User: Which surface does this nanobody cover on its target, a bacterial GIY-YIG nuclease family protein?

Target: MARRFVGLTDDPARREQDHNNPKDWKQRTFATEDEARRWMKELLEDPEFETGAGDRGWRYGYTYTIRPWTRE

Starting nanobody: QVQLQESGGGLVQAGGSLRLSCAAAGRTDDLLLMGWFRQAPGKEREFVGTMGWTTGRTYYADSVKGRFIISRDNAKNTVYLQMNSLKPEDTAVYYCAARTLSRVRGRDYGYWGQGTQVTVSS

Backbone model:
């Protein structure tokens, strides 16, 4: 089964670096924190998705494919 | 905390059907998904399928697609695995598993049932 990561952040540029610059980084924005957390929760209902230690913030959501060289 | 209890395992002839149940007790408002794994003798535990708790979306391993159906009873916090067209290769201990928002790190399914034996005779 494929492994994908989902997270929230207020600083996507720094967070992408924290994850060791995944090739397929995708992001979106949210108007409210409730919208962001609902989006993340619904993705985590898919068994291909996982998350890790959270970042501060919620204004950006992001996903990437977990690779041997990515940091989670 | 979530406690999971499987039931419904047994002996069945190839081609037959069996329905497993998994009841969730405790704090269930934190659930992300519930589903099923299985482990045959001498093999690694393998994914069978899950259902997202809010979305209701189902996901299945290729080996069971079209034969197994996951459903749930919202009133009872119970997930079912309807197993049809059973094959001897489906013989295994079936485990219910759950992932919760408070324990969603990595690929960890934080809660597991005790397992129920399914034996498919030829």
């Amino acid at each position: 089964m494929a492994r994908r990561f989902v997270g929230l952040t207020d600083d996507p540029a720094r967070r992408e670096q924290d994850h060791n610059n995944p090739k397929d980084w995708k992001q979106r924005t949210f108007a409210t924190e409730d919208e962001a957390r609902r989006w993340m929760k619904e993705l985590l209902e898919d068994p291909e998705f996982e998350t890790g230690a959270g970042d501060r913030g919620w204004r950006y959501g992001y996903t990437y494919t977990i690779r041997p060289w990515t940091r989670e | 905390q979530v406690q999971l209890q499987e039931s419904g395992g047994g002996l069945v002839q190839a081609g037959g059907s069996l329905r497993l149940s998994c009841a969730a007790a405790g704090r269930t408002d934190d659930l992300l998904l519930m589903g099923w794994f299985r482990q045959a003798p001498g093999k690694e535990r393998e994914f069978v399928g899950t259902m997202g708790w809010t979305t209701g979306r189902t996901y299945y391993a290729d080996s069971v697609k079209g034969r197994f159906i996951i459903s749930r009873d919202n009133a009872k916090n119970t997930v079912y695995l309807q197993m049809n067209s059973l094959k001897p290769e489906d013989t295994a201990v079936y485990y219910c598993a759950a992932r919760t928002l408070s324990r969603v790190r990595g690929r960890d399914y934080g809660y597991w049932g005790q397992g129920t034996q399914v034996t498919v005779s030829s």

Reply: Mainly the end of a target helix, K41 to E45, and the following loop, D46 to G52. The nanobody's CDR1 and CDR2 meet the helix, while CDR2 and CDR3 reach the loop. Numbering runs sequentially along each chain. All structures and binding effects here are computed, not measured.

User: How does the nanobody fare with L32→Y/L33→V/R107→N?

Reply: It is predicted to underperform the start. Y32 adds hydrogen bonds to the target helix backbone, V33 still meets target E45, and N107 removes a positive charge near target R3. However, binder R99 loses its bond to the backbone of target F49, which may outweigh those gains.

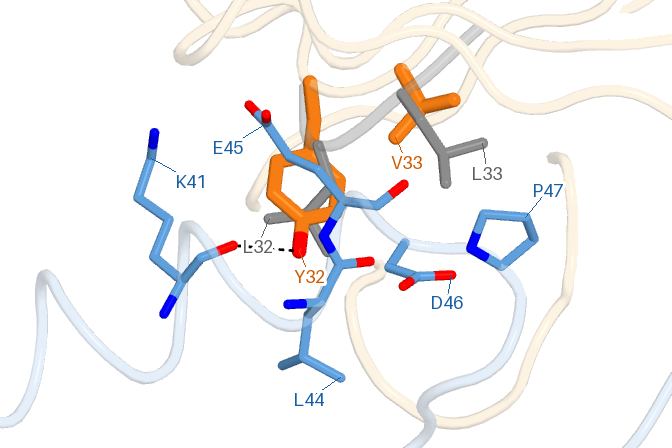
L32→Y and L33→V near target K41, L44 and E45, with old side chains gray, new ones orange and target residues blue. Dashes in these pictures mark polar contacts in a single prediction; some don't hold up in repeat predictions, and the text doesn't count them.

User: My colleague thinks L32→P/G52→L/R107→S binds more poorly than the start. Is that true?

Reply: The prediction agrees, by a wide margin, and yields no reliable placement. Proline could distort CDR1 where L32 lies against the target helix, or leucine could crowd the spot binder G52 occupies near target E45.

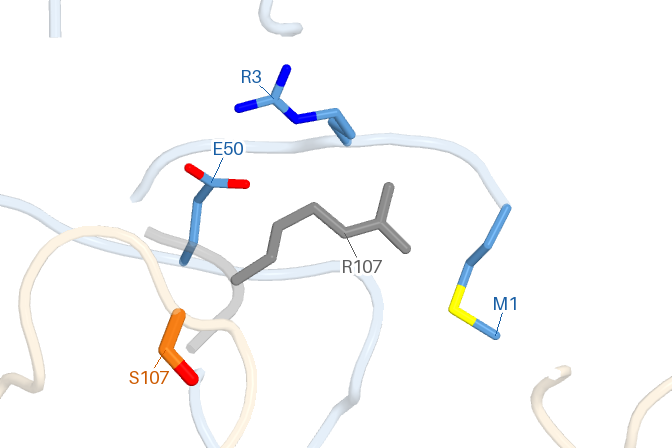
R107→S, overlaid on the earlier pose, near target M1, R3 and E50.

User: Would ordering W53→H give me a better binder?

Reply: Yes, a better one is predicted, and it becomes the best design so far. Either residue at this CDR2 position bonds to target E45 through its backbone, so the contacts don't explain the gain.

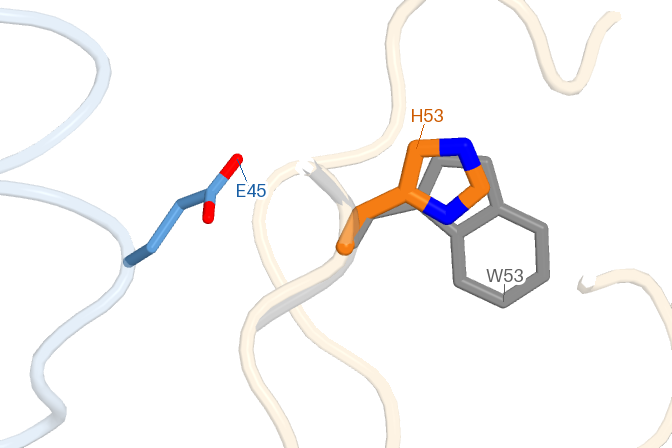
W53→H beside target E45.

User: Does L33→S/Y59→W/R107→S hurt or help?

Reply: It helps predicted binding, and these replacements are kept. In CDR2, the larger W59 covers target E45 as well as D46 and P47, while S33 mostly withdraws from that patch. S107 removes the likely repulsion with target R3, and binder R99 gains a bond to target L44's backbone. No replacement can be credited alone.

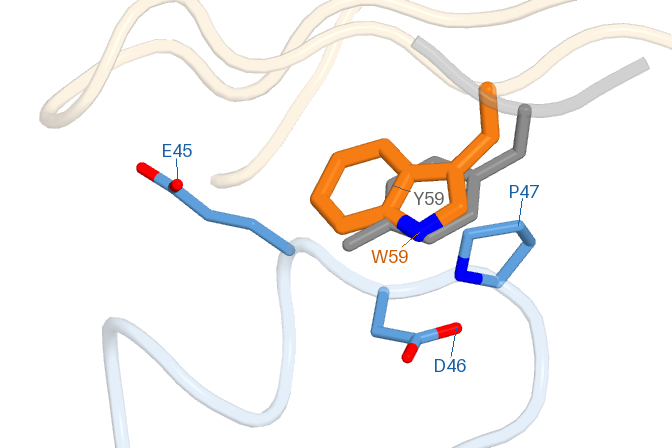
Y59→W against target E45, D46 and P47.

User: Tell me plainly whether R99→I helps or harms.

Reply: It harms predicted binding. In CDR3, R99 hydrogen-bonds to the backbone of target L44 and F49. Isoleucine's side chain cannot donate such bonds and makes no lasting contact, which probably explains the loss.

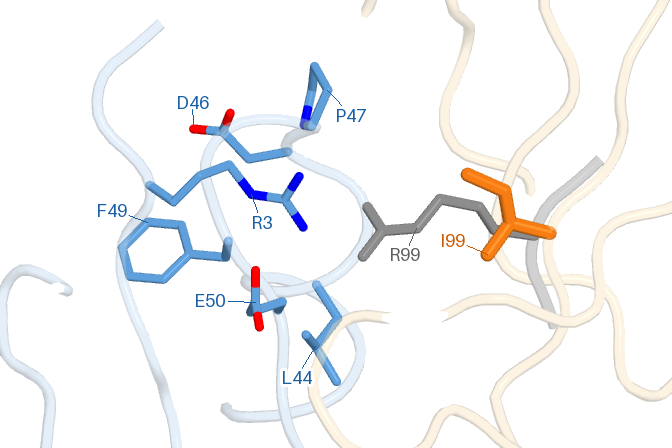
R99→I near target L44, D46 and F49.

User: Is T50→D/T55→I tighter or looser than the best design so far?

Reply: Much looser in the prediction, with no dependable pose. Aspartate brings charge to where binder T50 touches the nonpolar ring of target P47. Isoleucine removes the T55 hydroxyl that bonds to target E45. Either could be responsible.

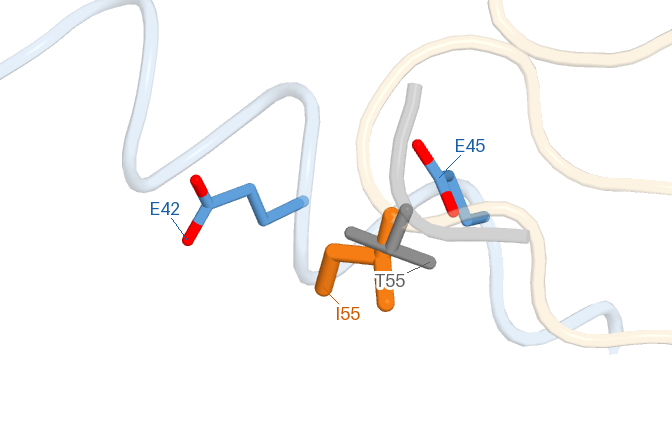
T55→I beside target E42 and E45.

User: How does R99→K/T100→V compare?

Reply: It is predicted to far outperform the best design so far, and takes its place. K99 bonds to the backbone of target D46 as well as L44 and F49, suggesting that its compact ammonium group fits among the carbonyls where the helix ends. Binder S107 takes over from G106 in bonding to target T51. V100 makes no lasting contact but could shape CDR3, so the credit cannot be divided.

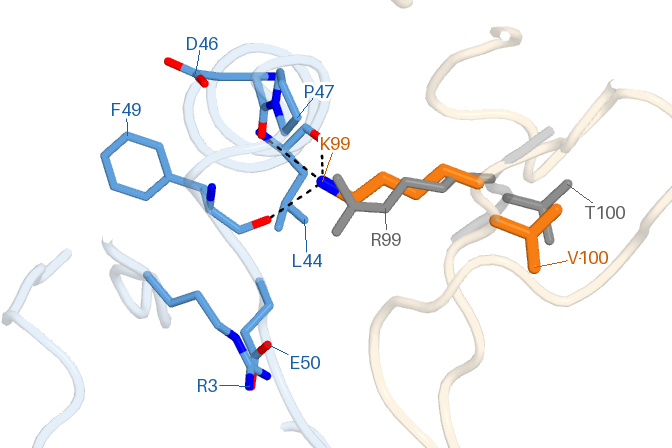
R99→K and T100→V near target L44, D46 and F49.

User: My colleague expects T50→I/K99→A/R103→Y to bind more poorly. Do you agree?

Reply: Yes, predicted binding falls sharply. A99 loses the lysine's bonds, the nanobody shifts, and binder S107 loses its backbone pairing with target T51. I50 still touches target P47, and binder position 103 was only marginally in contact, so losing lysine is the likeliest cause.

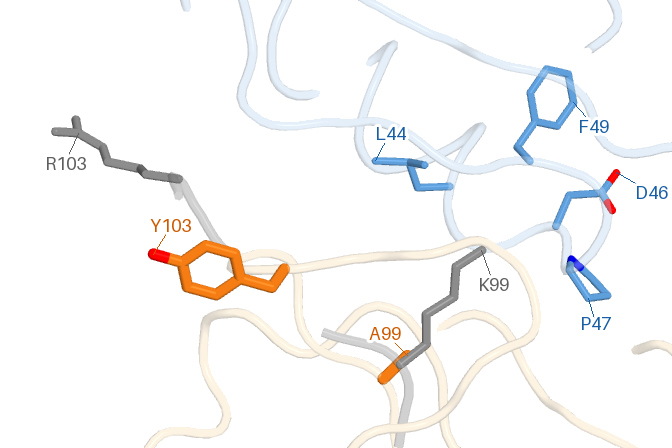
K99→A and R103→Y, with target L44, D46 and F49.

User: Would L101→E be a better binder to order?

Reply: No, it is predicted to be worse. In CDR3, L101 rests against target K41 and L44. Glutamate forms a salt bridge with K41 but gives up L44, suggesting that an exposed charge pair is worth less here than nonpolar contact.

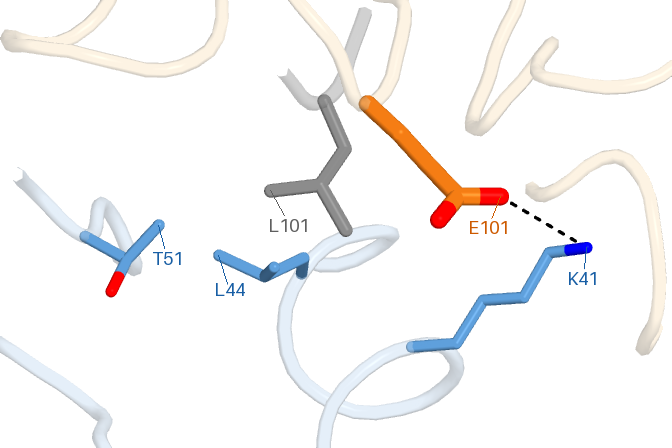
L101→E near target K41 and L44.

User: Does K99→L/L101→R hurt or help?

Reply: It hurts predicted binding badly. Neither new residue holds on to the target, and binder S107 loses its bonds to target T51. Leucine cannot replace lysine's hydrogen bonds, and arginine may be repelled by target K41.

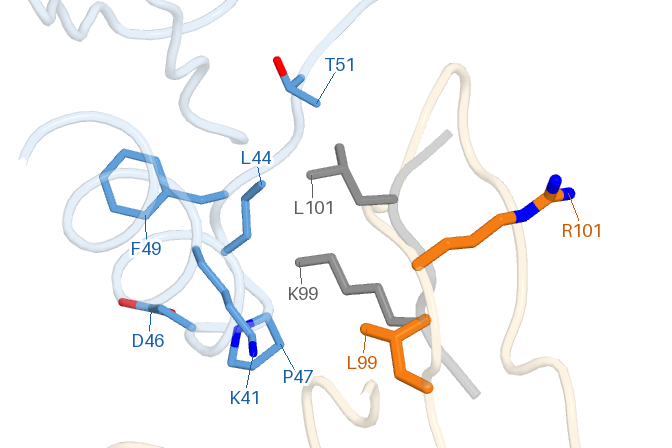
K99→L and L101→R near target K41, L44, D46 and F49.

User: Plainly, does L32→V/S107→I help or harm?

Reply: It does considerable harm in the prediction. V32 keeps the contacts with target K41 and L44 and adds E45. But I107 only grazes target T51, losing serine's backbone and side-chain bonds, and binder K99 lets go of target D46. A bulky residue at 107 may unsettle CDR3.

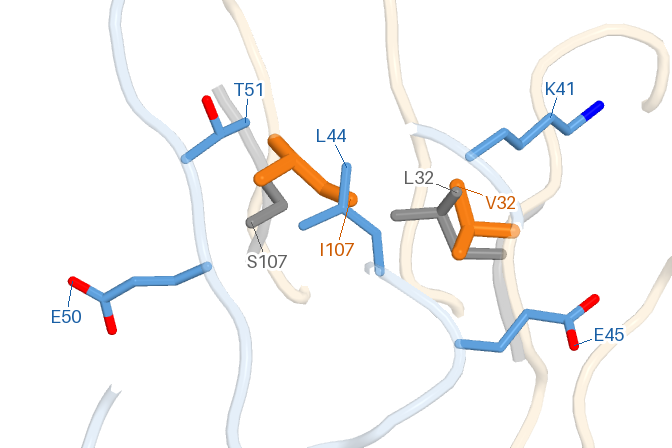
L32→V and S107→I near target K41, L44, E45 and T51.

User: Is T54→I/K99→E tighter or looser?

Reply: Far looser, as modelled, and no trustworthy pose emerges. Glutamate would face target carbonyl oxygens with a negative charge and no hydrogen to donate. Isoleucine might also disturb the CDR2 turn, where T54's backbone bonds to target E45.

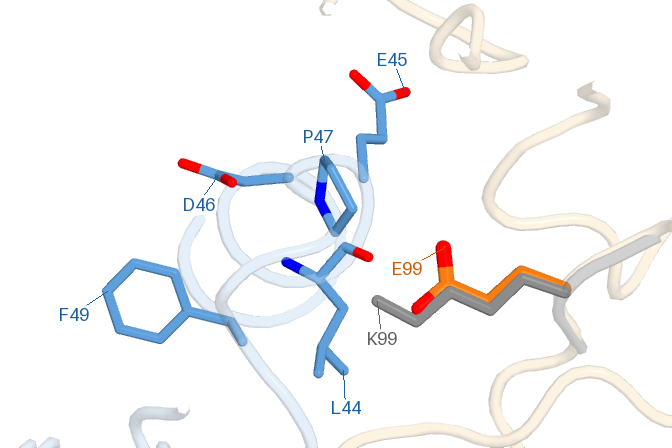
K99→E, overlaid on the earlier pose, near target L44, D46 and F49.

User: How does L32→Y/T54→N/K99→Q measure up?

Reply: It is predicted to fall far short of the best design so far. Y32 keeps leucine's contacts and N54 adds a bond to target E45, but Q99 merely brushes target L44. The pose moves and binder S107 releases target T51. A neutral amide seems a poor substitute for lysine.

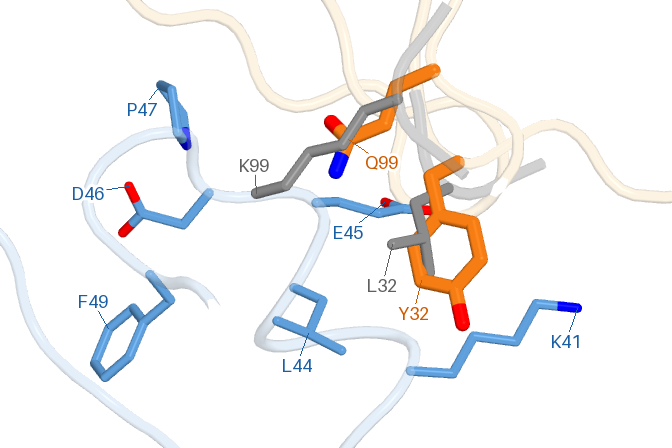
L32→Y and K99→Q near target K41, L44, D46 and F49.

User: My colleague suspects S33→P/T54→A/G106→A weakens binding. Your opinion?

Reply: The prediction strongly agrees, and leaves the placement uncertain. These binder positions made only light or backbone contacts, with target E45 or around target T51. Altered loop shapes, especially from proline, are a possible cause, though this step cannot separate them.

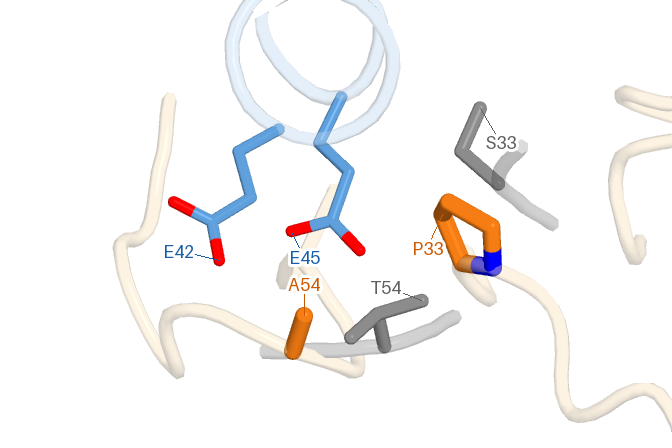
S33→P and T54→A near target E42 and E45.

User: Would ordering S33→L improve my binder?

Reply: No, it is predicted to be much worse, although it restores the starting residue. Leucine reaches target E45 and P47, but the nanobody shifts, and binder F47 and T50 lose target P47. With W59 now on that patch, there may be too little room for leucine.

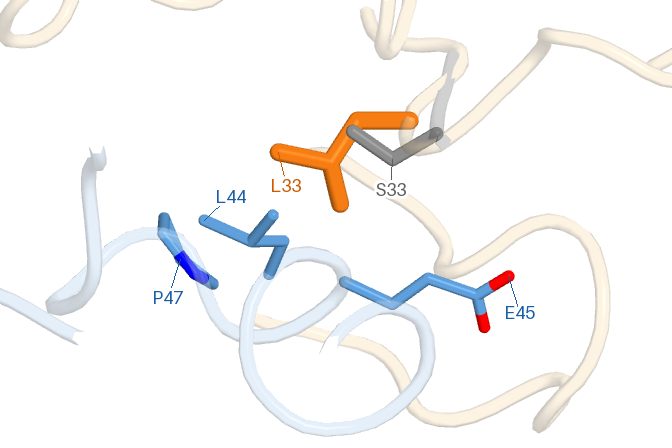
S33→L near target L44, E45 and P47.

User: Does T54→S/T55→L/R103→Y hurt or help?

Reply: It hurts predicted binding. S54 keeps its backbone bond to target E45, and Y103 stays peripheral. L55 touches target E42 but loses threonine's bonds to E45, and binder H53 loses its bond too. That weakened grip on the glutamate is the probable cost.

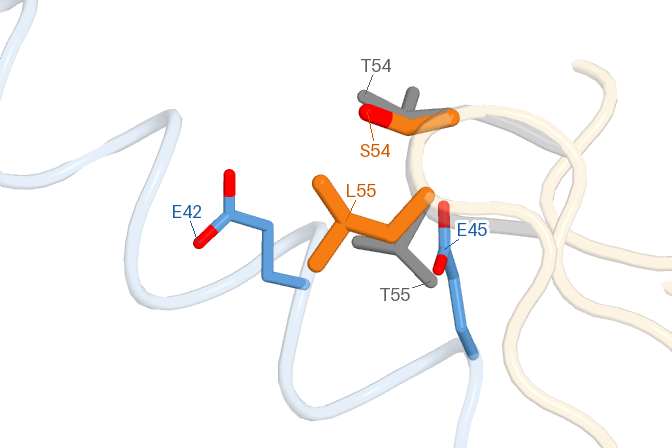
T54→S and T55→L beside target E42 and E45.

User: Tell me plainly, does G106→H help or harm?

Reply: It harms predicted binding. In CDR3, glycine skims target T51 to A53, while histidine settles against target G52. The contacts don't explain the loss, though glycine's flexibility may matter.

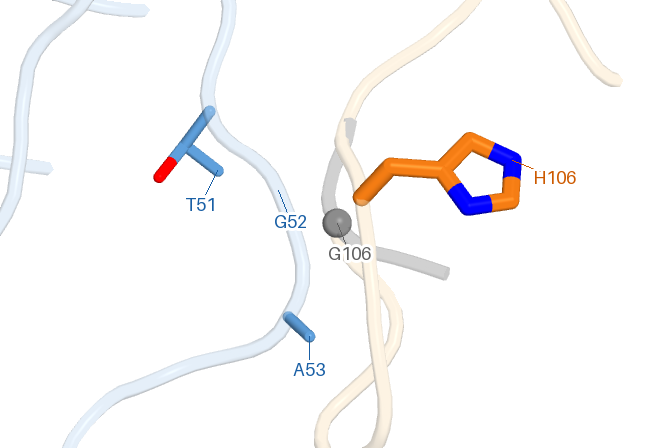
G106→H near target T51, G52 and A53.

User: Which design is best overall, and what does this target want?

Reply: The best carries L33→S/W53→H/Y59→W/R99→K/T100→V/R107→S. It has a confidently modelled interface and is predicted to bind far better than the start.

Final nanobody: QVQLQESGGGLVQAGGSLRLSCAAAGRTDDLLSMGWFRQAPGKEREFVGTMGHTTGRTWYADSVKGRFIISRDNAKNTVYLQMNSLKPEDTAVYYCAAKVLSRVRGSDYGYWGQGTQVTVSS

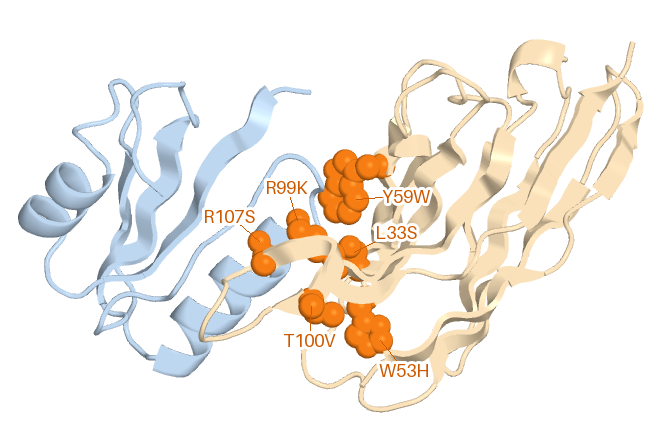
The whole final complex, with the target pale blue, the nanobody pale orange and side chains that differ from the start as orange spheres.

The predictions favor a positively charged hydrogen-bond donor at binder position 99, preferably lysine, facing the backbone of target L44, D46 and F49. They favor holding target E45 with the CDR2 backbone at 53 to 55 and the hydroxyl of T55, with histidine preferred to tryptophan at 53.

Nonpolar contacts surround these bonds: binder L32 and L101 on target K41 and L44, and binder F47, T50 and W59 on target P47. Small residues are favored at binder positions 33, 106 and 107, where serine bonds to target T51.

The predictions argue against neutral or acidic residues at 99, charge at 101 and bulk at 33 alongside W59. Prolines in CDR1 and nonpolar replacements at 55 also look unfavorable, though they appear only in combination with other changes.